# Mutating an antibody Fv against an arginine-rich face of HigA

The site on killer suppression protein HigA, from Verrucomicrobiaceae, posed a mixed chemical problem. Its largely helical surface placed arginines and a glutamate among alanines, leucines and a proline, so an antibody had to cover nonpolar groups while accommodating the charges beside them. All structures and outcomes here came from computation, with no laboratory measurement.

Target sequence, possibly one domain of the protein: MLVHFRNTKIEKEFSSEKELARAYGAEQGRILMRRVTELRAARCLAHLRLLPQLRAHELTGDRQGQISITVRHPHRLILLVAHEPEPHKADGGLDWEAVTEITIFEVVDYH

Starting Fv: VH: EVQLVESGGGLVQPGGSLRLSCAASGFIDDYDQSHWVRQAPGKGLEWVASIQTDDGDASYADSVKGRFTISADTSKNTAYLQMNSLRAEDTAVYYCARLETFYLIYWGQGTLVTVSS VL: DIQMTQSPSSLSASVGDRVTITCRASQSVDTLLAWYQQKPGKAPKLLIYSYDTLQSGVPSRFSGSRSGTDFTLTISSLQPEDFATYYCQQLGIYSVTFGQGTKVEIK

Folding the sequences together gives this model.
């Protein structure tokens, strides 16, 4: 998929494994680099479901429309759909097969 | 760089059991999948089993369901394949491999299992 | 389950020849097809991922393409080190599926 970044701070943090390690620590940085590689290798969002360990899913409530994937516990990597308009199926749900661009939004601690 | 080394192969009679080990070294992501892929002499590659090392979820080829069990010990960075009720058609070189991204990138050298009476 | 039908099962070619290997998926599986090279006594090595993207260190004479459920590996000018067996691979839900393999031999 085409990978965008929320802002210049996030883009700099994700620019190398070294910068990721500086921002998030060595182990989380290596995992985050792996996740970016996975996001780039996938052709659409639906492909992430082939990696069940990512536990990729849509968020609800205040984060509705955002996507969460697993990084080093207890954190998650939050993604936005980078399409205007967002692709939806006939039932109104997000069409994961049609999502080909995403934005790396943030790394958050989810309890 | 990840390095994988298989062990535990050998000669066994039909109905016997073997336990294969796959020791990993280098960077290990606990969220990676460990896989076993076998190759009978002169034949193609056949996927056997996988395990997700974070939660222990396992999957098996139909040809081995109920006879083989895949497991992992994260404290030792080692995956295992317990093979029970072995048959002649299980004779193969058994490779361990790691799924990185969507593809089997790291492979061991293979260990030979021969099932013969 | 996704079935992969690979053809031909073997071929003979000379150094410098253009070689084409085809892999057909039983279902419309999108873009996650991989190609592996295996030499005798060695583990398989990833050549191409996402059907058309070369793995790092793979020579540019290797290329991949797709037409519907048909995927093609092409070697534009065969070299001595390319005599090997080639496999296509798909990632399924909880599983991996390989083609039967194509052995490329010296003519």

Numbering is sequential along each chain, rather than by an antibody scheme. Each variant was compared with its parent, the best design at that point.

## 1. Heavy-chain Y31→G

Heavy-chain Y31→G left predicted affinity about level, and the parent was kept. The CDR-H1 tyrosine had rested against target Q53, T70 and V71 and hydrogen-bonded to the V71 and H73 backbone. Glycine retained only the backbone hydrogen bond to Q53, while heavy-chain Q33 lost its own bond to that residue. The ring's contacts apparently contributed little overall.

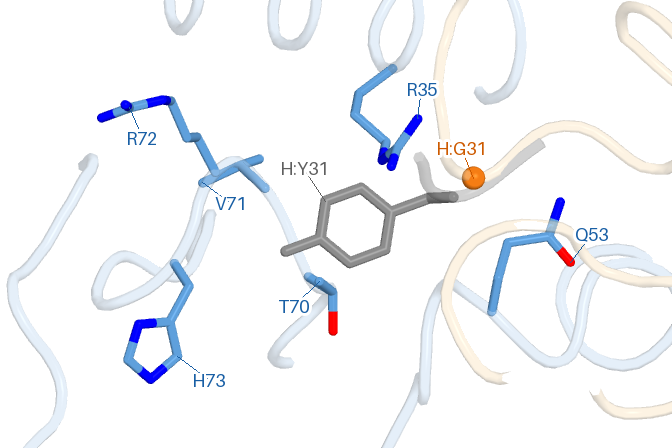
Heavy-chain Y31→G near target Q53, T70, V71 and H73, with the old side chain gray, the new residue orange and the target blue. Here and below, any dashes link polar atoms that lie close in one sampled model; only those that persist from model to model count as bonds in the text.

## 2. Heavy-chain F102→L

With heavy-chain F102→L, predicted affinity fell, so the parent stayed. This CDR-H3 phenylalanine had nestled among target E38, A41, A42, H47, L50 and L51. The leucine variant could not be placed reliably, suggesting that this mostly nonpolar patch needed a broad ring as well as hydrophobicity.

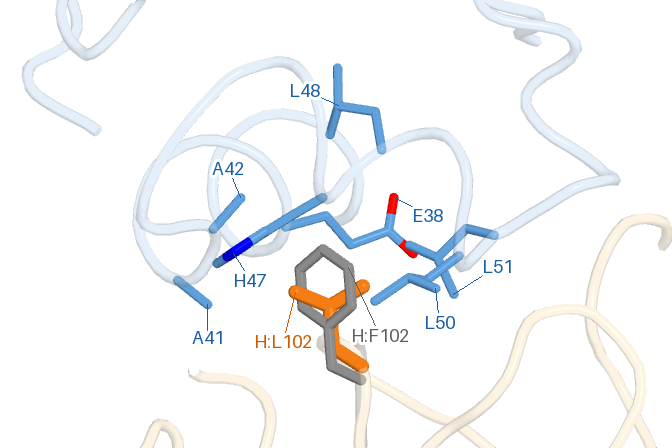
Heavy-chain F102→L with target A41, A42, H47, L50 and L51.

## 3. Heavy-chain T101→A

Heavy-chain T101→A came out ahead in the prediction and became the parent. In CDR-H3, threonine had touched target T37 and E38, whereas alanine met only E38. Heavy-chain E100 also lost its salt bridge to target R34. Lost contacts do not explain a gain, but a smaller side chain may have sat more easily against the helix.

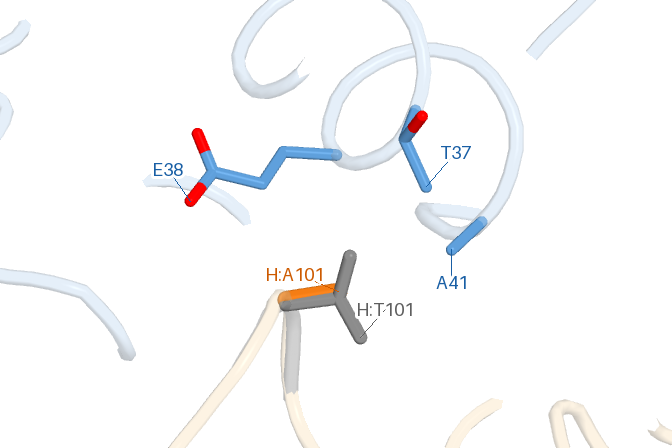
Heavy-chain T101→A beside target T37, E38 and A41.

## 4. Heavy-chain F102→V

Heavy-chain F102→V brought a large predicted loss and was discarded. No dependable arrangement of the complex emerged. Short and branched near the backbone, valine probably could not span the surface that the ring had covered, from target E38 to L51.

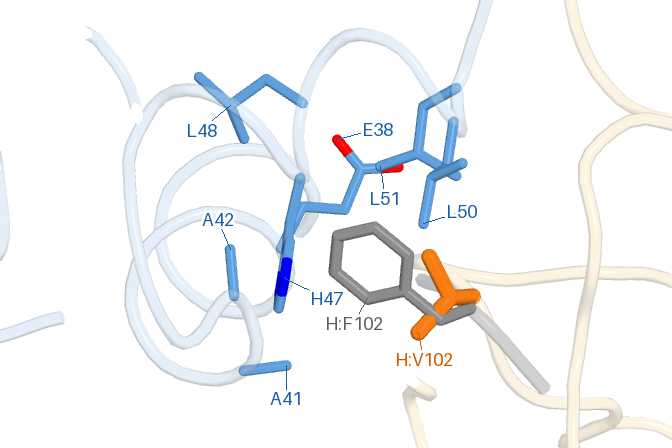
Heavy-chain F102→V with target E38, A41, H47, L50 and L51.

## 5. Heavy-chain F102→L with A101

Heavy-chain F102→L, now in the parent carrying A101, came out far behind in the prediction and was dropped. The modelled placement was again uncertain. Leucine had thus failed to replace the ring against target H47, L50 and L51 with either threonine or alanine as its neighbor.

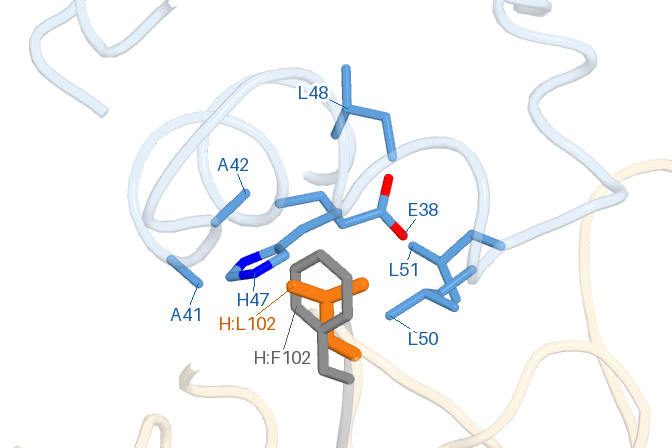
Heavy-chain F102→L amid target A41, A42, H47, L50 and L51.

## 6. Heavy-chain Y31→H and L99→F

Predicted affinity fell when heavy-chain Y31→H and L99→F were combined, and neither was kept. Histidine still lay against target Q53 and T70, and hydrogen-bonded to the V71 backbone in place of packing there. In CDR-H3, leucine had only grazed target R34 and L51, while phenylalanine settled against L51.

Heavy-chain E100 regained its salt bridge to R34, but heavy-chain D32 came near the like charge of target E38. Repulsion may have contributed, though the two mutations' effects could not be separated.

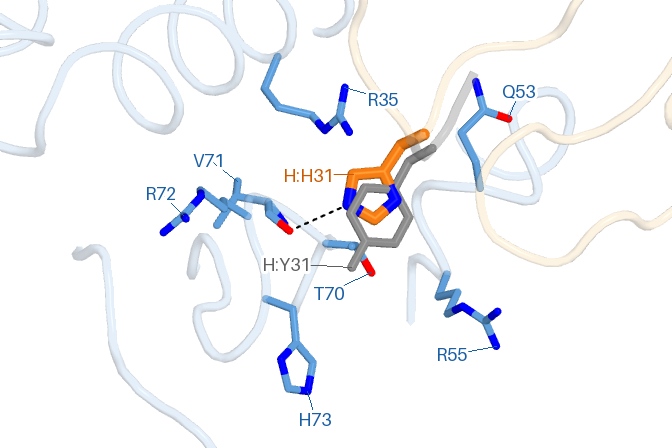
Heavy-chain Y31→H near target Q53, T70 and V71.

## 7. Light-chain L32→F

Light-chain L32→F produced a predicted loss, leaving the parent in place. The CDR-L1 leucine had contacted target H47. Phenylalanine reached A42 and L50 as well, and the salt bridge from heavy-chain E100 to target R34 returned. These additions did not account for the loss, although the ring may have crowded the patch shared with heavy-chain F102.

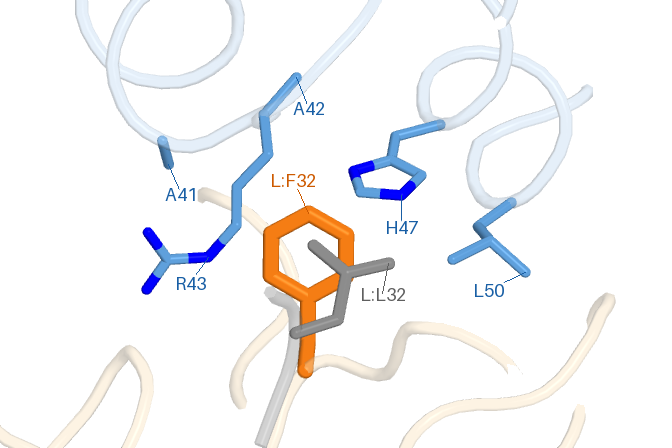
Light-chain L32→F beside target A42, H47 and L50.

## 8. Heavy-chain Q33→R and light-chain D30→N

Together, heavy-chain Q33→R and light-chain D30→N raised predicted affinity, and both were carried forward. In CDR-H1, glutamine had touched and hydrogen-bonded to target Q53, but arginine made no lasting contact. In CDR-L1, aspartate had not engaged the target consistently, while asparagine brushed H47 and L50. Heavy-chain F27 also gained contact with target R34.

A neutral amide may have suited the edge of the nonpolar patch better than a carboxylate, but neither mutation could be credited alone.

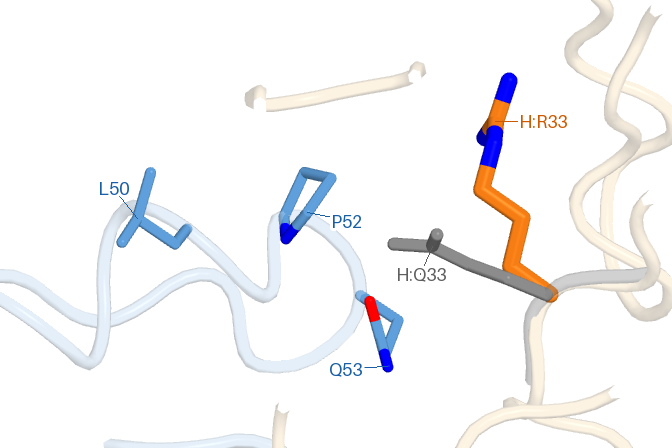
Heavy-chain Q33→R near target L50, P52 and Q53.

## 9. Light-chain L32→W

Predicted affinity fell sharply with light-chain L32→W, which was set aside. Where leucine had fitted against target H47, tryptophan gave no trustworthy model of the complex. Taken with the phenylalanine result, this suggested limited room for aromatic bulk at that position.

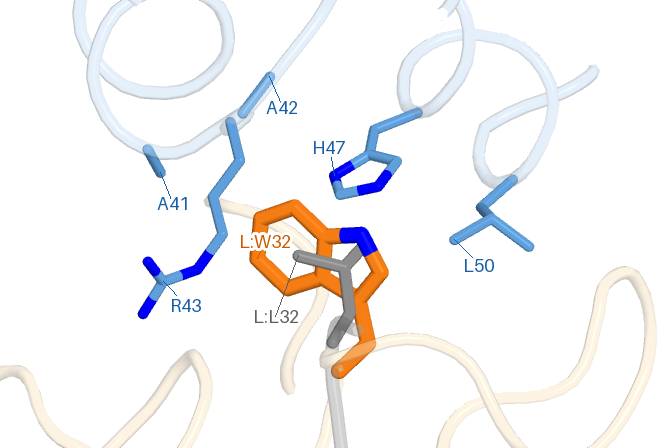
Light-chain L32→W with target A42, R43, H47 and L50.

## 10. Heavy-chain D29→S and A101→Y

The pairing of heavy-chain D29→S and A101→Y finished far behind in the prediction, and the parent stood. The CDR-H1 aspartate had lain against target R34 and formed salt bridges with R34 and R35. Serine kept none of this, and heavy-chain F27 lost contact with R34. Tyrosine touched target T37 as well as E38, as threonine once had. Lost charge pairing, added bulk against the helix, or both could have been responsible.

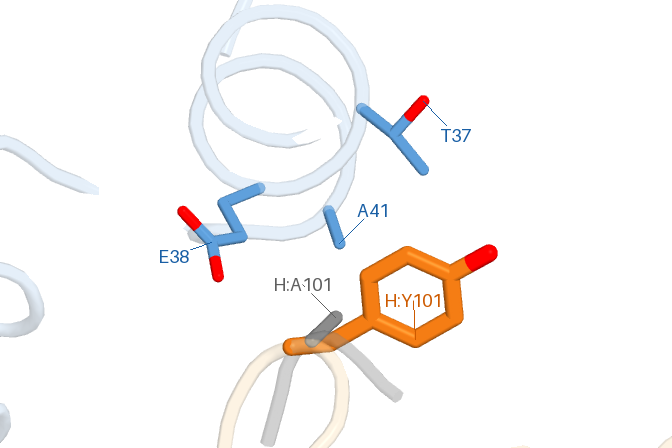
Heavy-chain A101→Y beside target T37, E38 and A41.

## 11. Light-chain I93→R

Light-chain I93→R gave a predicted gain and was adopted. In CDR-L3, arginine preserved isoleucine's contact with target P52 and added a hydrogen bond to the R49 backbone. Heavy-chain F27 also reached target I31, and the heavy-chain L99 backbone hydrogen-bonded to target R34. Arginine probably suited the position because its aliphatic stem could cover proline while its tip donated a hydrogen bond.

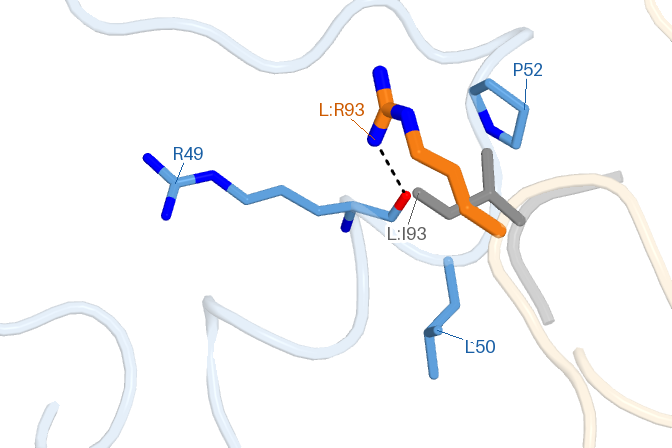
Light-chain I93→R with target R49, L50 and P52.

## 12. Heavy-chain D55→N

Heavy-chain D55→N made no clear difference to predicted affinity and was not retained. Neutralizing this CDR-H2 residue removed its salt bridge to target R55, and that of heavy-chain D54 disappeared too. Meanwhile, light-chain N30 settled against target L50, and heavy-chain D32 approached the like-charged target E38. The R55 pairings seemed dispensable, perhaps because water competed for those charges.

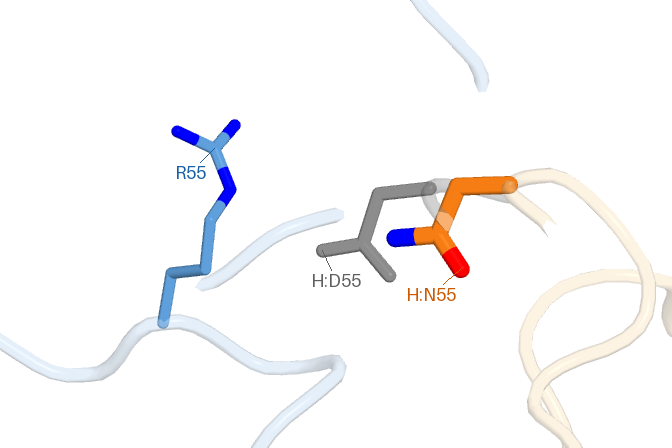
Heavy-chain D55→N near target R55.

## 13. Heavy-chain D32→N

After heavy-chain D32→N, predicted affinity held roughly steady, so the parent remained. The CDR-H1 salt bridge to target R34 became a simple packing contact. Heavy-chain Y31 took over from F27 in touching target I31, while heavy-chain D29 lost its salt bridge to R35 and L99 its hydrogen bond to R34. A charge at position 32 therefore appeared optional.

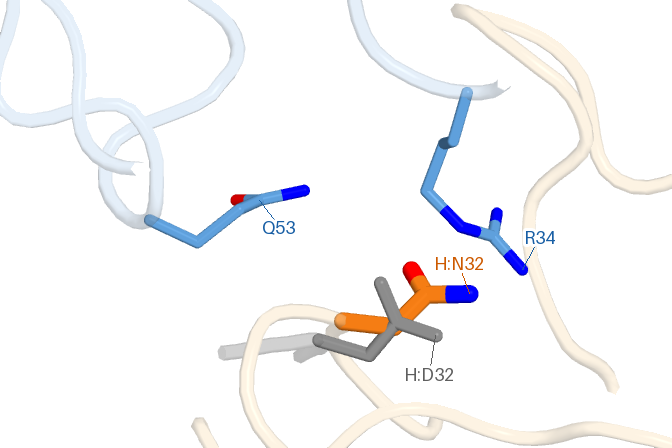
Heavy-chain D32→N near target R34 and Q53.

## 14. Light-chain G92→Y

A large predicted loss followed light-chain G92→Y, and it was rejected. The CDR-L3 glycine had just skimmed target L50, and tyrosine found no consistent partner. The contacts explained little, but glycine may have allowed a loop shape or close approach that tyrosine prevented.

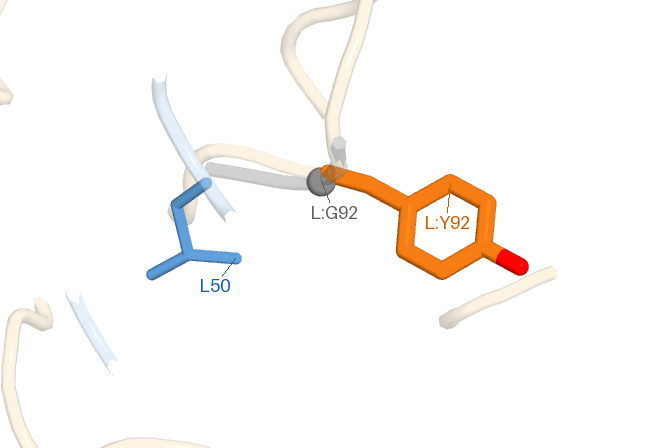
Light-chain G92→Y near target L50.

## 15. Light-chain R93→Y

Light-chain R93→Y came out behind in the prediction, so arginine was kept. Tyrosine leaned against target R49 and L50 but gave up both the R49 backbone hydrogen bond and the P52 contact. The ring apparently could not replace arginine's combination of reach and hydrogen bonding.

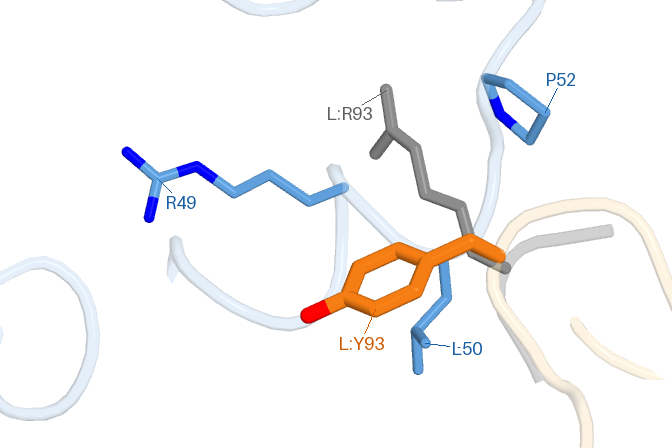
Light-chain R93→Y with target R49, L50 and P52.

## The resulting design

Variant 11 was the best overall, combining heavy-chain Q33→R and T101→A with light-chain D30→N and I93→R. Its predicted affinity was far above that of the starting Fv, and its interface was modelled with confidence.

Final sequence: VH: EVQLVESGGGLVQPGGSLRLSCAASGFIDDYDRSHWVRQAPGKGLEWVASIQTDDGDASYADSVKGRFTISADTSKNTAYLQMNSLRAEDTAVYYCARLEAFYLIYWGQGTLVTVSS VL: DIQMTQSPSSLSASVGDRVTITCRASQSVNTLLAWYQQKPGKAPKLLIYSYDTLQSGVPSRFSGSRSGTDFTLTISSLQPEDFATYYCQQLGRYSVTFGQGTKVEIK

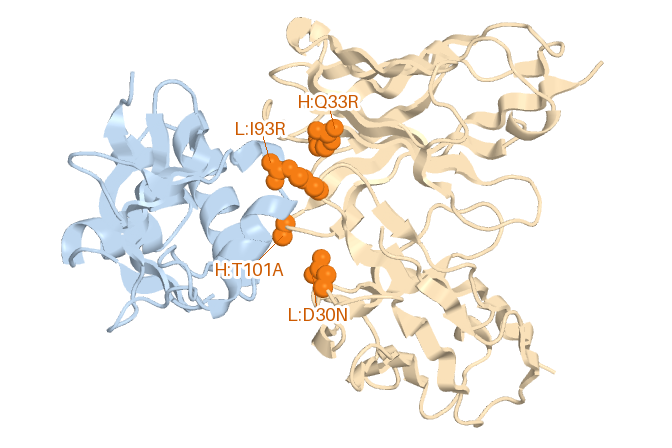
The whole final complex, with the target pale blue, the binder pale orange and the side chains differing from the start as orange spheres.

## What the predictions favored

The clearest preference was for phenylalanine at heavy-chain 102, covering target A41, A42, H47, L50 and L51. Around it, the predictions favored compact residues: alanine at heavy-chain 101, leucine at light-chain 32 and glycine at light-chain 92. Arginine was preferred at light-chain 93, where it reached target P52 and the R49 backbone. Heavy-chain R33 and light-chain N30 were supported only as a pair.

Acidic residues faced the target's arginines, but their value varied. Heavy-chain D32 and D55 could each be neutralized with little predicted effect. Heavy-chain D29, beside target R34 and R35, seemed prudent to keep, although it was never changed alone. Light-chain S50, Y51 and D52 engaged target R43 but went untested.

The predictions argued against replacing heavy-chain F102 with smaller aliphatic residues, and against aromatic rings at light-chain 32, 92 and 93, even where they touched more of the target.